Researcher: A tyrosine stands out at this site, on a helix among aliphatic residues and near a short strand. The target is a PRC-barrel domain-containing protein from Candidatus Woesearchaeota, and the binder is an antibody Fv, numbered sequentially along each chain.

Target: MKNISETYDMKVFTDQGAYFGDVNEAMVTATKVTGWRIKATRGSYLTRVIQNAKGVIVPHQLVQSIGDIMIINKAAVPSTREDDGQEQVDMTEHPSED

Starting Fv: VH: QVQLVQSGAEVKKPGSSVKVSCKASGYTFTSYYMNWVRQAPGQGLEWIGQINPYNGKTNYNAKFQGRVTITVDKSTTTAYMELSSLRSEDTAVYFCAGRAKYIDGEKPEYWGQGTTVTVSS VL: DIQMTQSPSSLSASVGDRVTITCKASQDILPFLAWYQQKPGKAPKFLIYYALMRAWGVPDRFSGSGSGTDFTLTISSLQPEDFATYFCQQLRYSPHTFGQGTKLEIK

A model of the two together, with the target as the first chain:
Amino acid sequence: MKNISETYDMKVFTDQGAYFGDVNEAMVTATKVTGWRIKATRGSYLTRVIQNAKGVIVPHQLVQSIGDIMIINKAAVPSTREDDGQEQVDMTEHPSED
Amino acid sequence: QVQLVQSGAEVKKPGSSVKVSCKASGYTFTSYYMNWVRQAPGQGLEWIGQINPYNGKTNYNAKFQGRVTITVDKSTTTAYMELSSLRSEDTAVYFCAGRAKYIDGEKPEYWGQGTTVTVSS
Amino acid sequence: DIQMTQSPSSLSASVGDRVTITCKASQDILPFLAWYQQKPGKAPKFLIYYALMRAWGVPDRFSGSGSGTDFTLTISSLQPEDFATYFCQQLRYSPHTFGQGTKLEIK
């Protein structure tokens, strides 16, 4: 079990081991955590693909584990959800130029 | 202020084509997918397709494949949807909608006001 | 294509009532579901994303739940402005299909 304060700046990886970004904040209702805003950080996937410094929201249902790092289901990466298309960002290389 | 402003109503004959425009302003055009959705009178919403304005890649609902073309002009931040071989059942309000590629919790989606297309003999 | 089936197709309710609308996907869409409100002659209004998260400015009485194939929109205490048609949309796979809609009418 983690306190929410222990999650700030926690590194986030996909379940395939790719570095996604760092936890910026937890999003809550009166009864539960619903999601996590993940900020773009140096060397992370999000730095390569988003123009917005605020980050992206990962729904809590796609968080697999929270320990020293957070592991998220690769489906939380939007390009993998649309995986019938040609727009796939390689998480081990720089983003496509076009 | 984010706006999606669509072109005006169209009356068309069966067999012709229509091209609806959607001018976007107030947000980074290439950071949002542009979707087209239609609604026939008294009916539900039907997804037509989308375009990634960054690279021009499109995905169409198979129902419209071969009749629909979605394009963008990045220099005017305008999207277009052209539907050919019109039939009476294509009579509908056509909406454009921008959806953020990466949701950040604020304004993930914006809608145009709709364009009425009427197909009648 | 993923079929999205809403229930009920319509319902009547009074101001102050608690209302539940369901949406069922023909296959697993994880939490990639949105809810919309639409009033006659207007564009749909975005309410809920990721099945359960309220869009900015949406009143607290609206809540979403579910994951996988079964999803619910709940309005905890109806207000006069809530009488409208509600749609779900799946966003996991193209085509991004909508449910057929649920018309919520004043009793």
């Amino acid at each position: 079990m983690k306190n929410i304060s222990e999650t700030y700046d926690m590194k986030v990886f996909t379940d395939q081991g790719a570095y996604f970004g760092d936890v910026n904040e937890a999003m809550v209702t009166a009864t539960k955590v619903t999601g996590w805003r993940i900020k773009a950080t140096r060397g992370s996937y999000l730095t390569r693909v988003i123009q917005n410094a605020k980050g992206v929201i990962v729904p809590h249902q796609l968080v697999q584990s929270i320990g020293d790092i957070m592991i998220i289901n690769k489906a939380a990466v939007p390009s993998t959800r649309e995986d019938d298309g040609q727009e796939q960002v390689d998480m081990t290389e720089h983003p496509s130029e076009d | 202020q984010v706006q999606l402003v669509q072109s005006g109503a169209e009356v068309k004959k069966p067999g012709s084509s229509v091209k609806v425009s959607c001018k976007a302003s107030g947000y980074t055009f290439t950071s949002y997918y542009m979707n087209w959705v239609r609604q026939a009178p008294g009916q539900g919403l039907e997804w037509i397709g989308q375009i990634n304005p960054y690279n021009g890649k499109t995905n169409y609902n198979a129902k419209f494949q071969g009749r629909v073309t979605i394009t963008v002009d990045k220099s005017t931040t305008t999207a277009y949807m052209e539907l050919s071989s019109l039939r009476s059942e294509d009579t509908a309000v056509y909406f454009c909608a921008g959806r953020a590629k990466y949701i950040d919790g604020e304004k993930p989606e914006y809608w145009g006001q709709g364009t009425t297309v009427t197909v009648s003999s | 294509d993923i079929q999205m089936t809403q229930s009920p197709s319509s319902l009547s309710a009074s101001v102050g009532d608690r209302v539940t609308i369901t949406c069922k996907a023909s296959q697993d869409i994880l939490p990639f579901l949105a809810w919309y409100q639409q009033k006659p002659g207007k564009a749909p209004k975005f309410l809920i994303y990721y099945a359960l998260m309220r869009a900015w400015g949406v009143p607290d009485r609206f809540s979403g739940s579910g994951s996988g194939t079964d999803f619910t929109l709940t309005i905890s205490s109806l207000q006069p402005e809530d009488f409208a048609t509600y749609f779900c949309q799946q966003l996991r796979y193209s085509p991004h299909t909508f449910g057929q809609g649920t018309k919520l009418e004043i009793k």

Modeller: All the structures here are computed, so every effect on binding is a prediction, not a measurement. We compare each design with the reference, the best design up to that point.

Researcher: What does VH Y102F, in CDR-H3, do?

Modeller: It is predicted to bind better and becomes the reference. VH Tyr102 hydrogen-bonds to target Tyr45 and rests against Val49, Ile50, Val56 and Pro78. Phenylalanine gives up that bond, keeps the nonpolar contacts and adds packing with Tyr45 and Leu46. This hydrophobic pocket seems to prefer a plain ring to one with a hydroxyl.

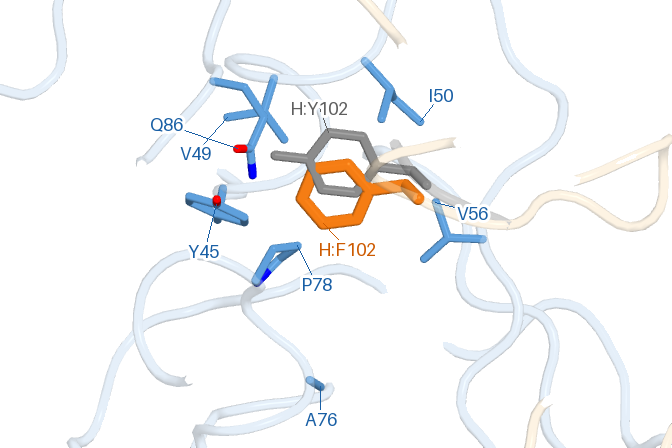
VH Y102F among target Tyr45, Val49, Ile50, Val56 and Pro78, with the old side chain gray, the new one orange and target residues blue. Only one of the repeated predictions is pictured each time, with dashes for its possible hydrogen bonds; the text follows the consensus of the predictions, so the two can differ.

Researcher: And VH T28N in CDR-H1 with VL L30I in CDR-L1?

Modeller: That design ranks worse. VH residue 28 only grazes target Gln51 either way, and both VL side chains lie against target Leu62. The contacts don't explain the difference.

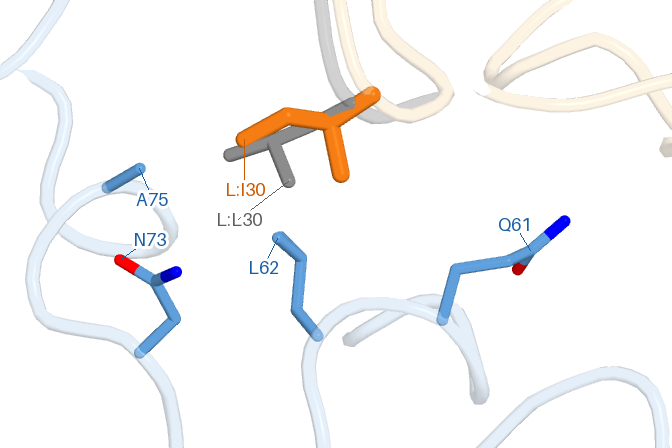
VL L30I beside target Gln61, Leu62 and Ala75.

Researcher: What about VH S31N in CDR-H1 plus VH F102G?

Modeller: A large predicted loss. The Fv adopts a different pose, where VH Asn31, unlike the serine, engages target Gln51 and hydrogen-bonds to its backbone. VH Gly102 has no side chain to fill the pocket, which is the likelier cause, though the mutations come together.

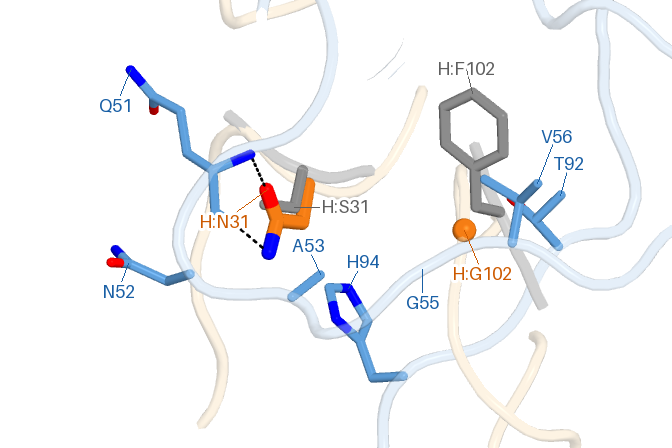
VH F102G and S31N near target Gln51, Gly55 and Val56, with the old binder laid onto the new pose.

Researcher: How does VH I103G in CDR-H3 fare with VL L52Q in CDR-L2?

Modeller: The pair is inferior by the score. VH Ile103 makes a backbone-to-backbone hydrogen bond with target Ile57, on the strand. With glycine that bond disappears, the pose shifts, and VH Phe102 loses target Tyr45 and Leu46. VL Gln52 keeps the leucine's contact with target Thr34 and adds hydrogen bonds to Lys32 and Gln61. Perhaps a more flexible loop costs more than those bonds return.

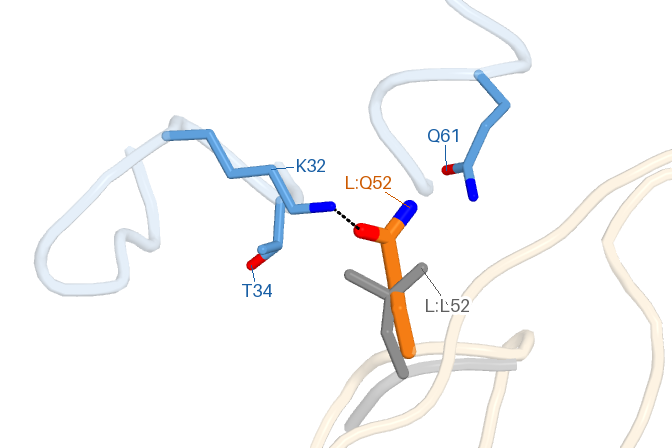
VL L52Q with target Lys32, Thr34 and Gln61.

Researcher: Suppose we combine VH D104T, in CDR-H3, with VL L52E.

Modeller: This is expected to enhance affinity, and both mutations enter the reference. VH Thr104 retains the aspartate's backbone hydrogen bond to target Arg37 and adds packing against Gly55 and Val56. VL Glu52 trades contact with target Thr34 for a salt bridge to Lys32 and a hydrogen bond to Gln61. As the pose adjusts, VH Ile103 settles against target Ile57, while VH Phe102 leaves Leu46. Both new side chains suit their neighbours, so either could be responsible.

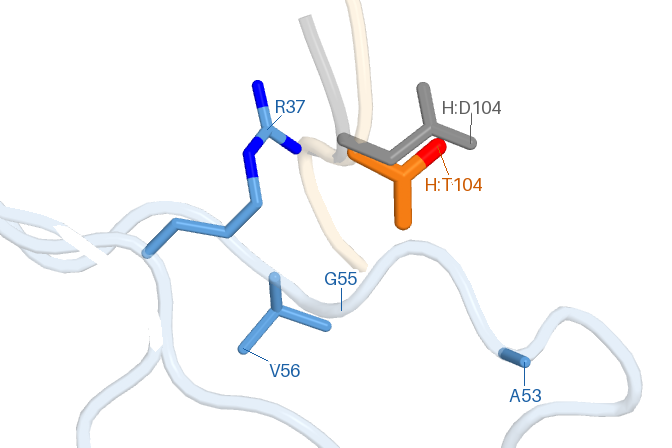
VH D104T beside target Arg37, Gly55 and Val56.

Researcher: What happens with VH N52D in CDR-H2 and VH I103Y?

Modeller: The design ranks better and takes over as the reference. VH Asp52 drops the asparagine's hydrogen bond to target Glu87. VH Tyr103 preserves the backbone bond to target Ile57 but not the packing. In the shifted pose, VH Thr104 loses target Val56 and VH Tyr54 reaches target His94. That new contact may help, but the contacts give no clear explanation.

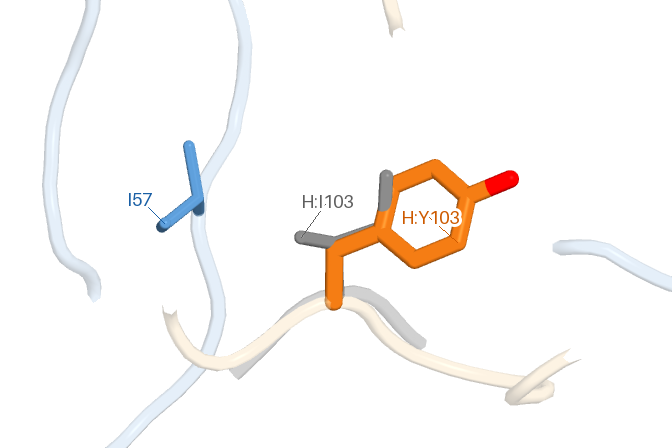
VH I103Y next to target Ile57.

Researcher: How about VH T30P in CDR-H1 with VL Y50W in CDR-L2?

Modeller: Together they are predicted to bind worse. VH Pro30 loses the threonine's faint contact with target Ser96. VL Trp50 covers target Ile57 as well as the Pro59 that tyrosine touches, but VL Met53 comes away from Thr34, Ile57 and Pro59. The larger ring may crowd out its neighbour.

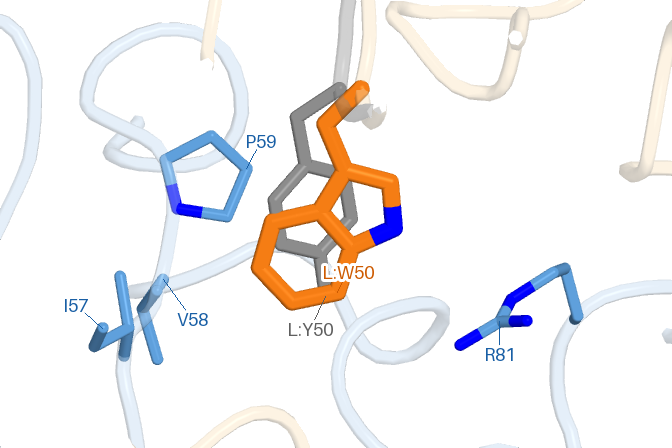
VL Y50W with target Ile57 and Pro59.

Researcher: And VH F102G paired with VL S94Y, in CDR-L3?

Modeller: It ranks far worse. The pocket loses its ring, the pose moves, and the backbone bonds from VH Tyr103 and Thr104 to target Ile57 and Arg37 go too. VL Tyr94 reaches target Asp84 and Gln88, and CDR-H1 picks up target Asn52, apparently without compensating. The ring may help hold the rest of CDR-H3 in place.

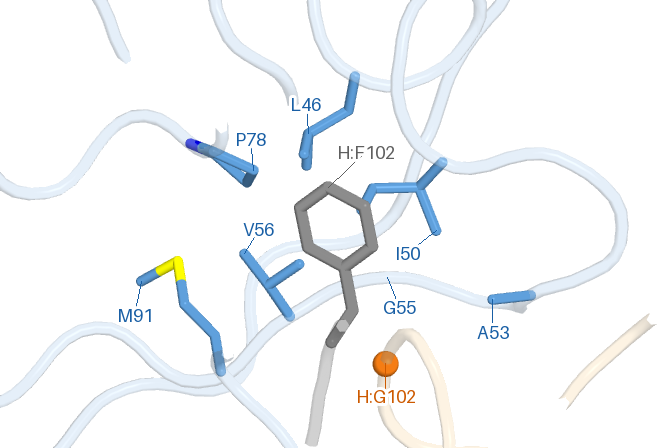
VH F102G near target Ile50, Gly55, Val56 and Pro78.

Researcher: What comes of VH Q50L in CDR-H2 with VL F32G in CDR-L1?

Modeller: They are expected to reduce affinity sharply. VH residue 50 has no stable contact before or after. VL Phe32 lies against target Leu62, Ala75 and Arg81, and glycine loses all of that as the pose shifts. I suspect the uncovered patch matters most, although this design doesn't isolate it.

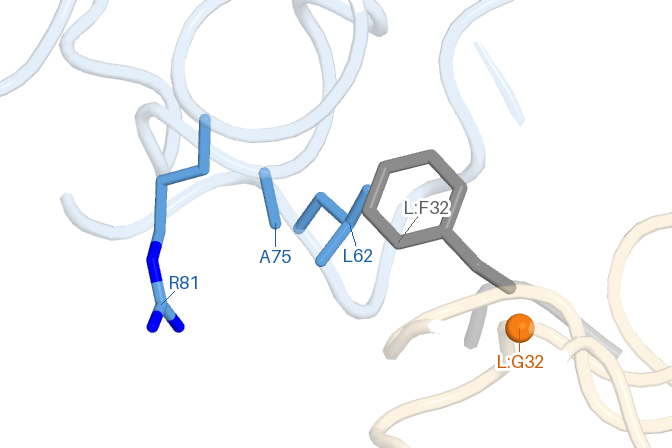
VL F32G facing target Leu62, Ala75 and Arg81.

Researcher: What if VH D52N accompanies VL M53F, in CDR-L2?

Modeller: The ranking is about level, so the reference stays. VH Asn52 gains hydrogen bonds to target Gln86 and the Asp84 backbone. VL Phe53 adds target Met27 to the methionine's Thr34, Ile57 and Pro59. However, the shifted pose separates VH Tyr54 from target His94 and VL Glu52 from target Gln61. Gains and losses may cancel.

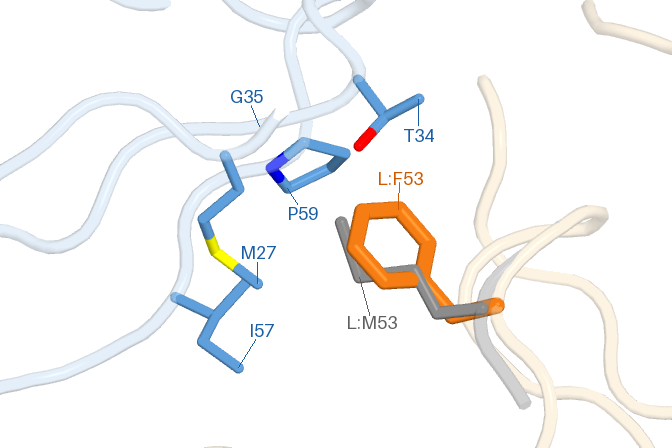
VL M53F over target Met27, Thr34, Ile57 and Pro59.

Researcher: Take VL R92D and VL S94A, both in CDR-L3.

Modeller: That design is far inferior by the score. VL Arg92 and Ser94 only skim the target around Arg81 and Glu82. After mutation the Fv binds in another pose, with VL Asp92 forming a salt bridge to target Lys32 and VL Ala94 making no lasting contact. Reversing a charge beside the target's acidic tail may disfavor the original arrangement.

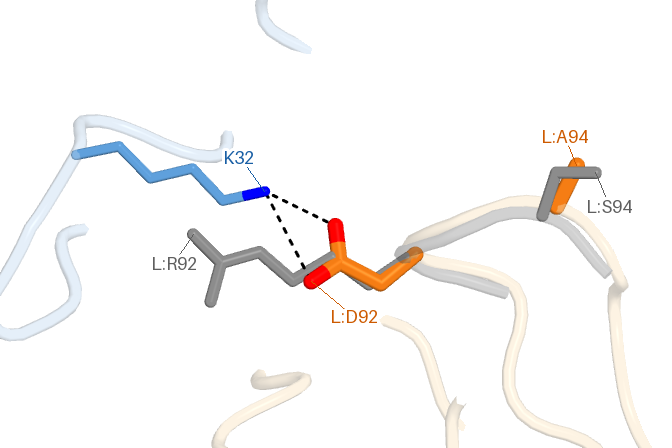
VL R92D and S94A with target Lys32, the old binder laid onto the new pose.

Researcher: Where does VH T104H with VL M53L land?

Modeller: It is a predicted loss. VH His104 keeps the backbone bond to target Arg37, touches Ile50 and Asn52, and hydrogen-bonds to Glu93 and the Gly55 backbone. Meanwhile the pose shifts, and VL Leu53 holds target Thr34 but loses Ile57 and Pro59. Branched leucine may lack methionine's reach, or histidine may fit awkwardly despite its extra contacts.

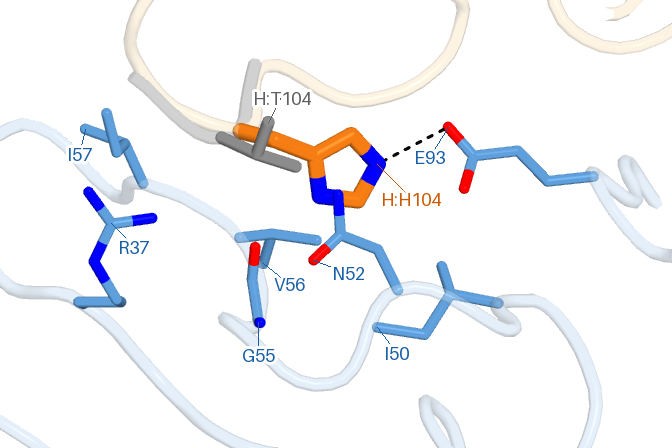
VH T104H among target Arg37, Ile50, Asn52, Gly55 and Glu93.

Researcher: And VH Y54V in CDR-H2 alongside VL R92N?

Modeller: Predicted binding is worse. VH Val54 loses the tyrosine's contact with target His94, and VL Asn92 brushes only target Arg81, no longer Glu82. The shift also takes VL Leu30 off target Leu62 and breaks the bond from VL Glu52 to target Gln61. These losses seem to outweigh new contacts with target Leu46 and Arg81.

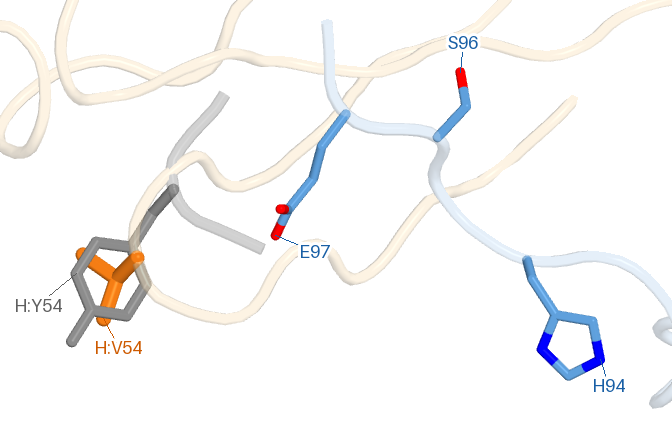
VH Y54V near target His94 and Ser96.

Researcher: What does VH F102T do alone?

Modeller: It is predicted to bind much worse. Threonine still touches target Val56 and Pro78 but loses Tyr45, Val49 and Ile50, and the pose shifts. Here the position is isolated, and a small, partly polar side chain appears unable to span the pocket.

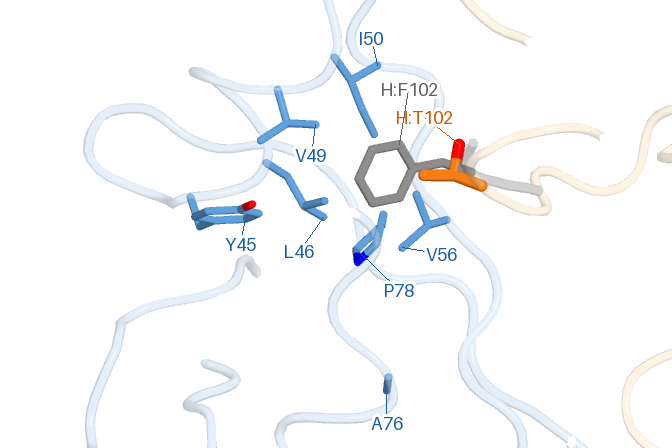
VH F102T with target Tyr45, Val49, Ile50, Val56 and Pro78.

Researcher: And VH Q50N?

Modeller: The prediction is essentially unchanged, and we keep the reference. Neither amide has a lasting target contact, so shortening this one probably matters little.

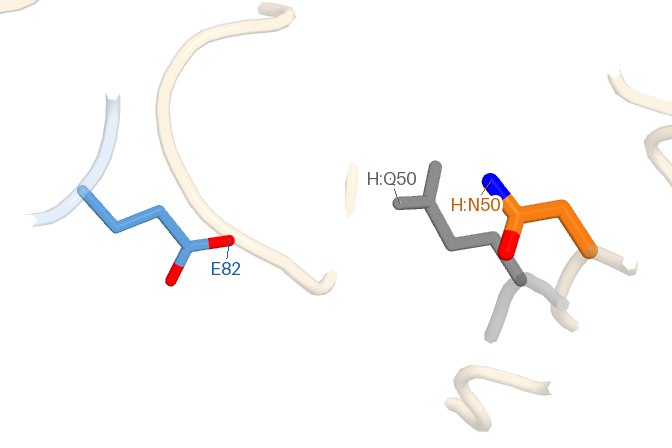
VH Q50N with target Glu82.

Researcher: How does VH G105T, in CDR-H3, compare?

Modeller: It ranks about the same and isn't carried forward. Glycine grazes target Ile57, and threonine also comes near Arg37, Lys54 and Asp98 without engaging them firmly. There seems to be room here, but little to gain from threonine.

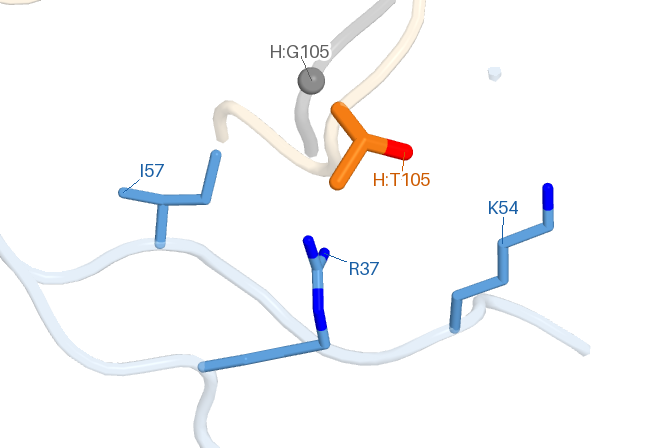
VH G105T near target Arg37, Lys54 and Ile57.

Researcher: What about VH F102G with VH Y103I?

Modeller: The predicted loss is large. VH Ile103 maintains the backbone bond to target Ile57, but VH Gly102 merely skims Pro78, and the shift pulls VL Phe32 from target Arg81. Earlier references have isoleucine at 103, so the empty pocket is the probable cause, even with the strand bond intact.

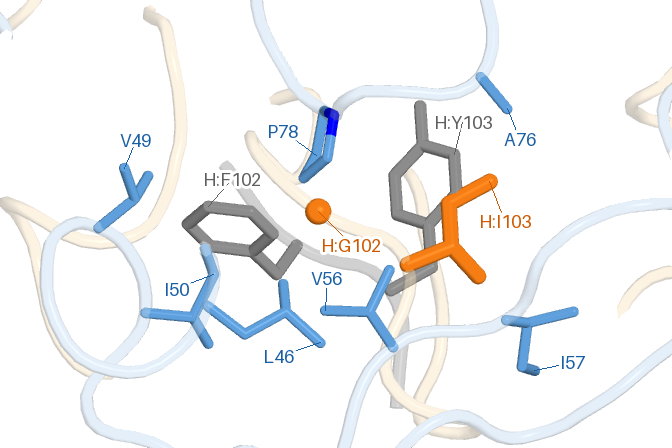
VH F102G and Y103I with target Val49, Ile50, Val56, Ile57 and Pro78.

Researcher: And VH Y54E together with VH T104S?

Modeller: This ranks far worse. VH Glu54 loses target His94 and may be repelled by the nearby acidic tail. VH Ser104 keeps the backbone bond to target Arg37 but lacks threonine's methyl group. The contacts don't fully account for so large a drop.

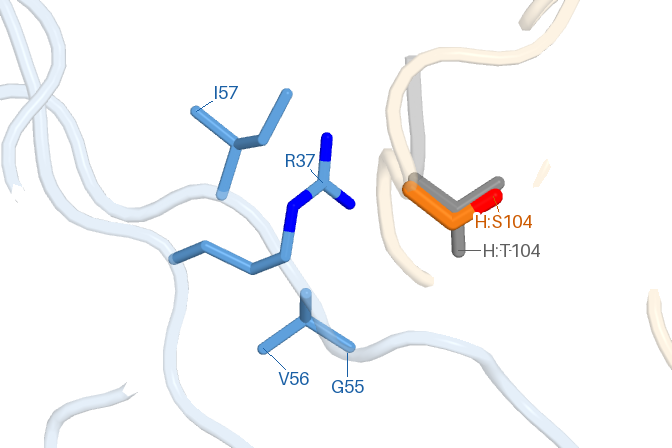
VH T104S beside target Arg37, Gly55 and Val56.

Researcher: Which design is best overall?

Modeller: The one with VH N52D, Y102F, I103Y and D104T, plus VL L52E. It is predicted to bind far better than the start, and its modelled interface is confident.

Final Fv: VH: QVQLVQSGAEVKKPGSSVKVSCKASGYTFTSYYMNWVRQAPGQGLEWIGQIDPYNGKTNYNAKFQGRVTITVDKSTTTAYMELSSLRSEDTAVYFCAGRAKFYTGEKPEYWGQGTTVTVSS VL: DIQMTQSPSSLSASVGDRVTITCKASQDILPFLAWYQQKPGKAPKFLIYYAEMRAWGVPDRFSGSGSGTDFTLTISSLQPEDFATYFCQQLRYSPHTFGQGTKLEIK

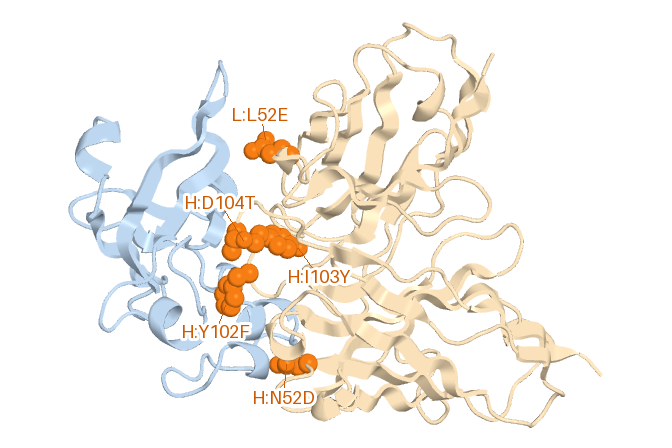
The whole final complex, with the target pale blue, the binder pale orange and side chains that differ from the start as orange spheres.

Researcher: So what does this target want from a binder?

Modeller: Above all, the predictions favor a nonpolar aromatic ring at VH 102, filling the pocket of target Tyr45, Val49, Ile50, Val56 and Pro78. Beside it, VH 103 and 104 make backbone bonds to target Ile57 and Arg37, with tyrosine and threonine in the best design.

Evidence elsewhere comes from paired mutations and is less certain. It favors an aromatic VL 32 against target Leu62, Ala75 and Arg81, an acidic VL 52 facing target Lys32, and a long or aromatic hydrophobe at VL 53 across target Thr34, Ile57 and Pro59. Tyrosine at VH 54, against target His94, also looks worth keeping.

The predictions argue most firmly against small residues at VH 102. More tentatively, avoid glycine at VH 103 or VL 32, tryptophan at VL 50, and acids at VH 54 or VL 92. New contacts tend not to pay when they come at the expense of these anchors.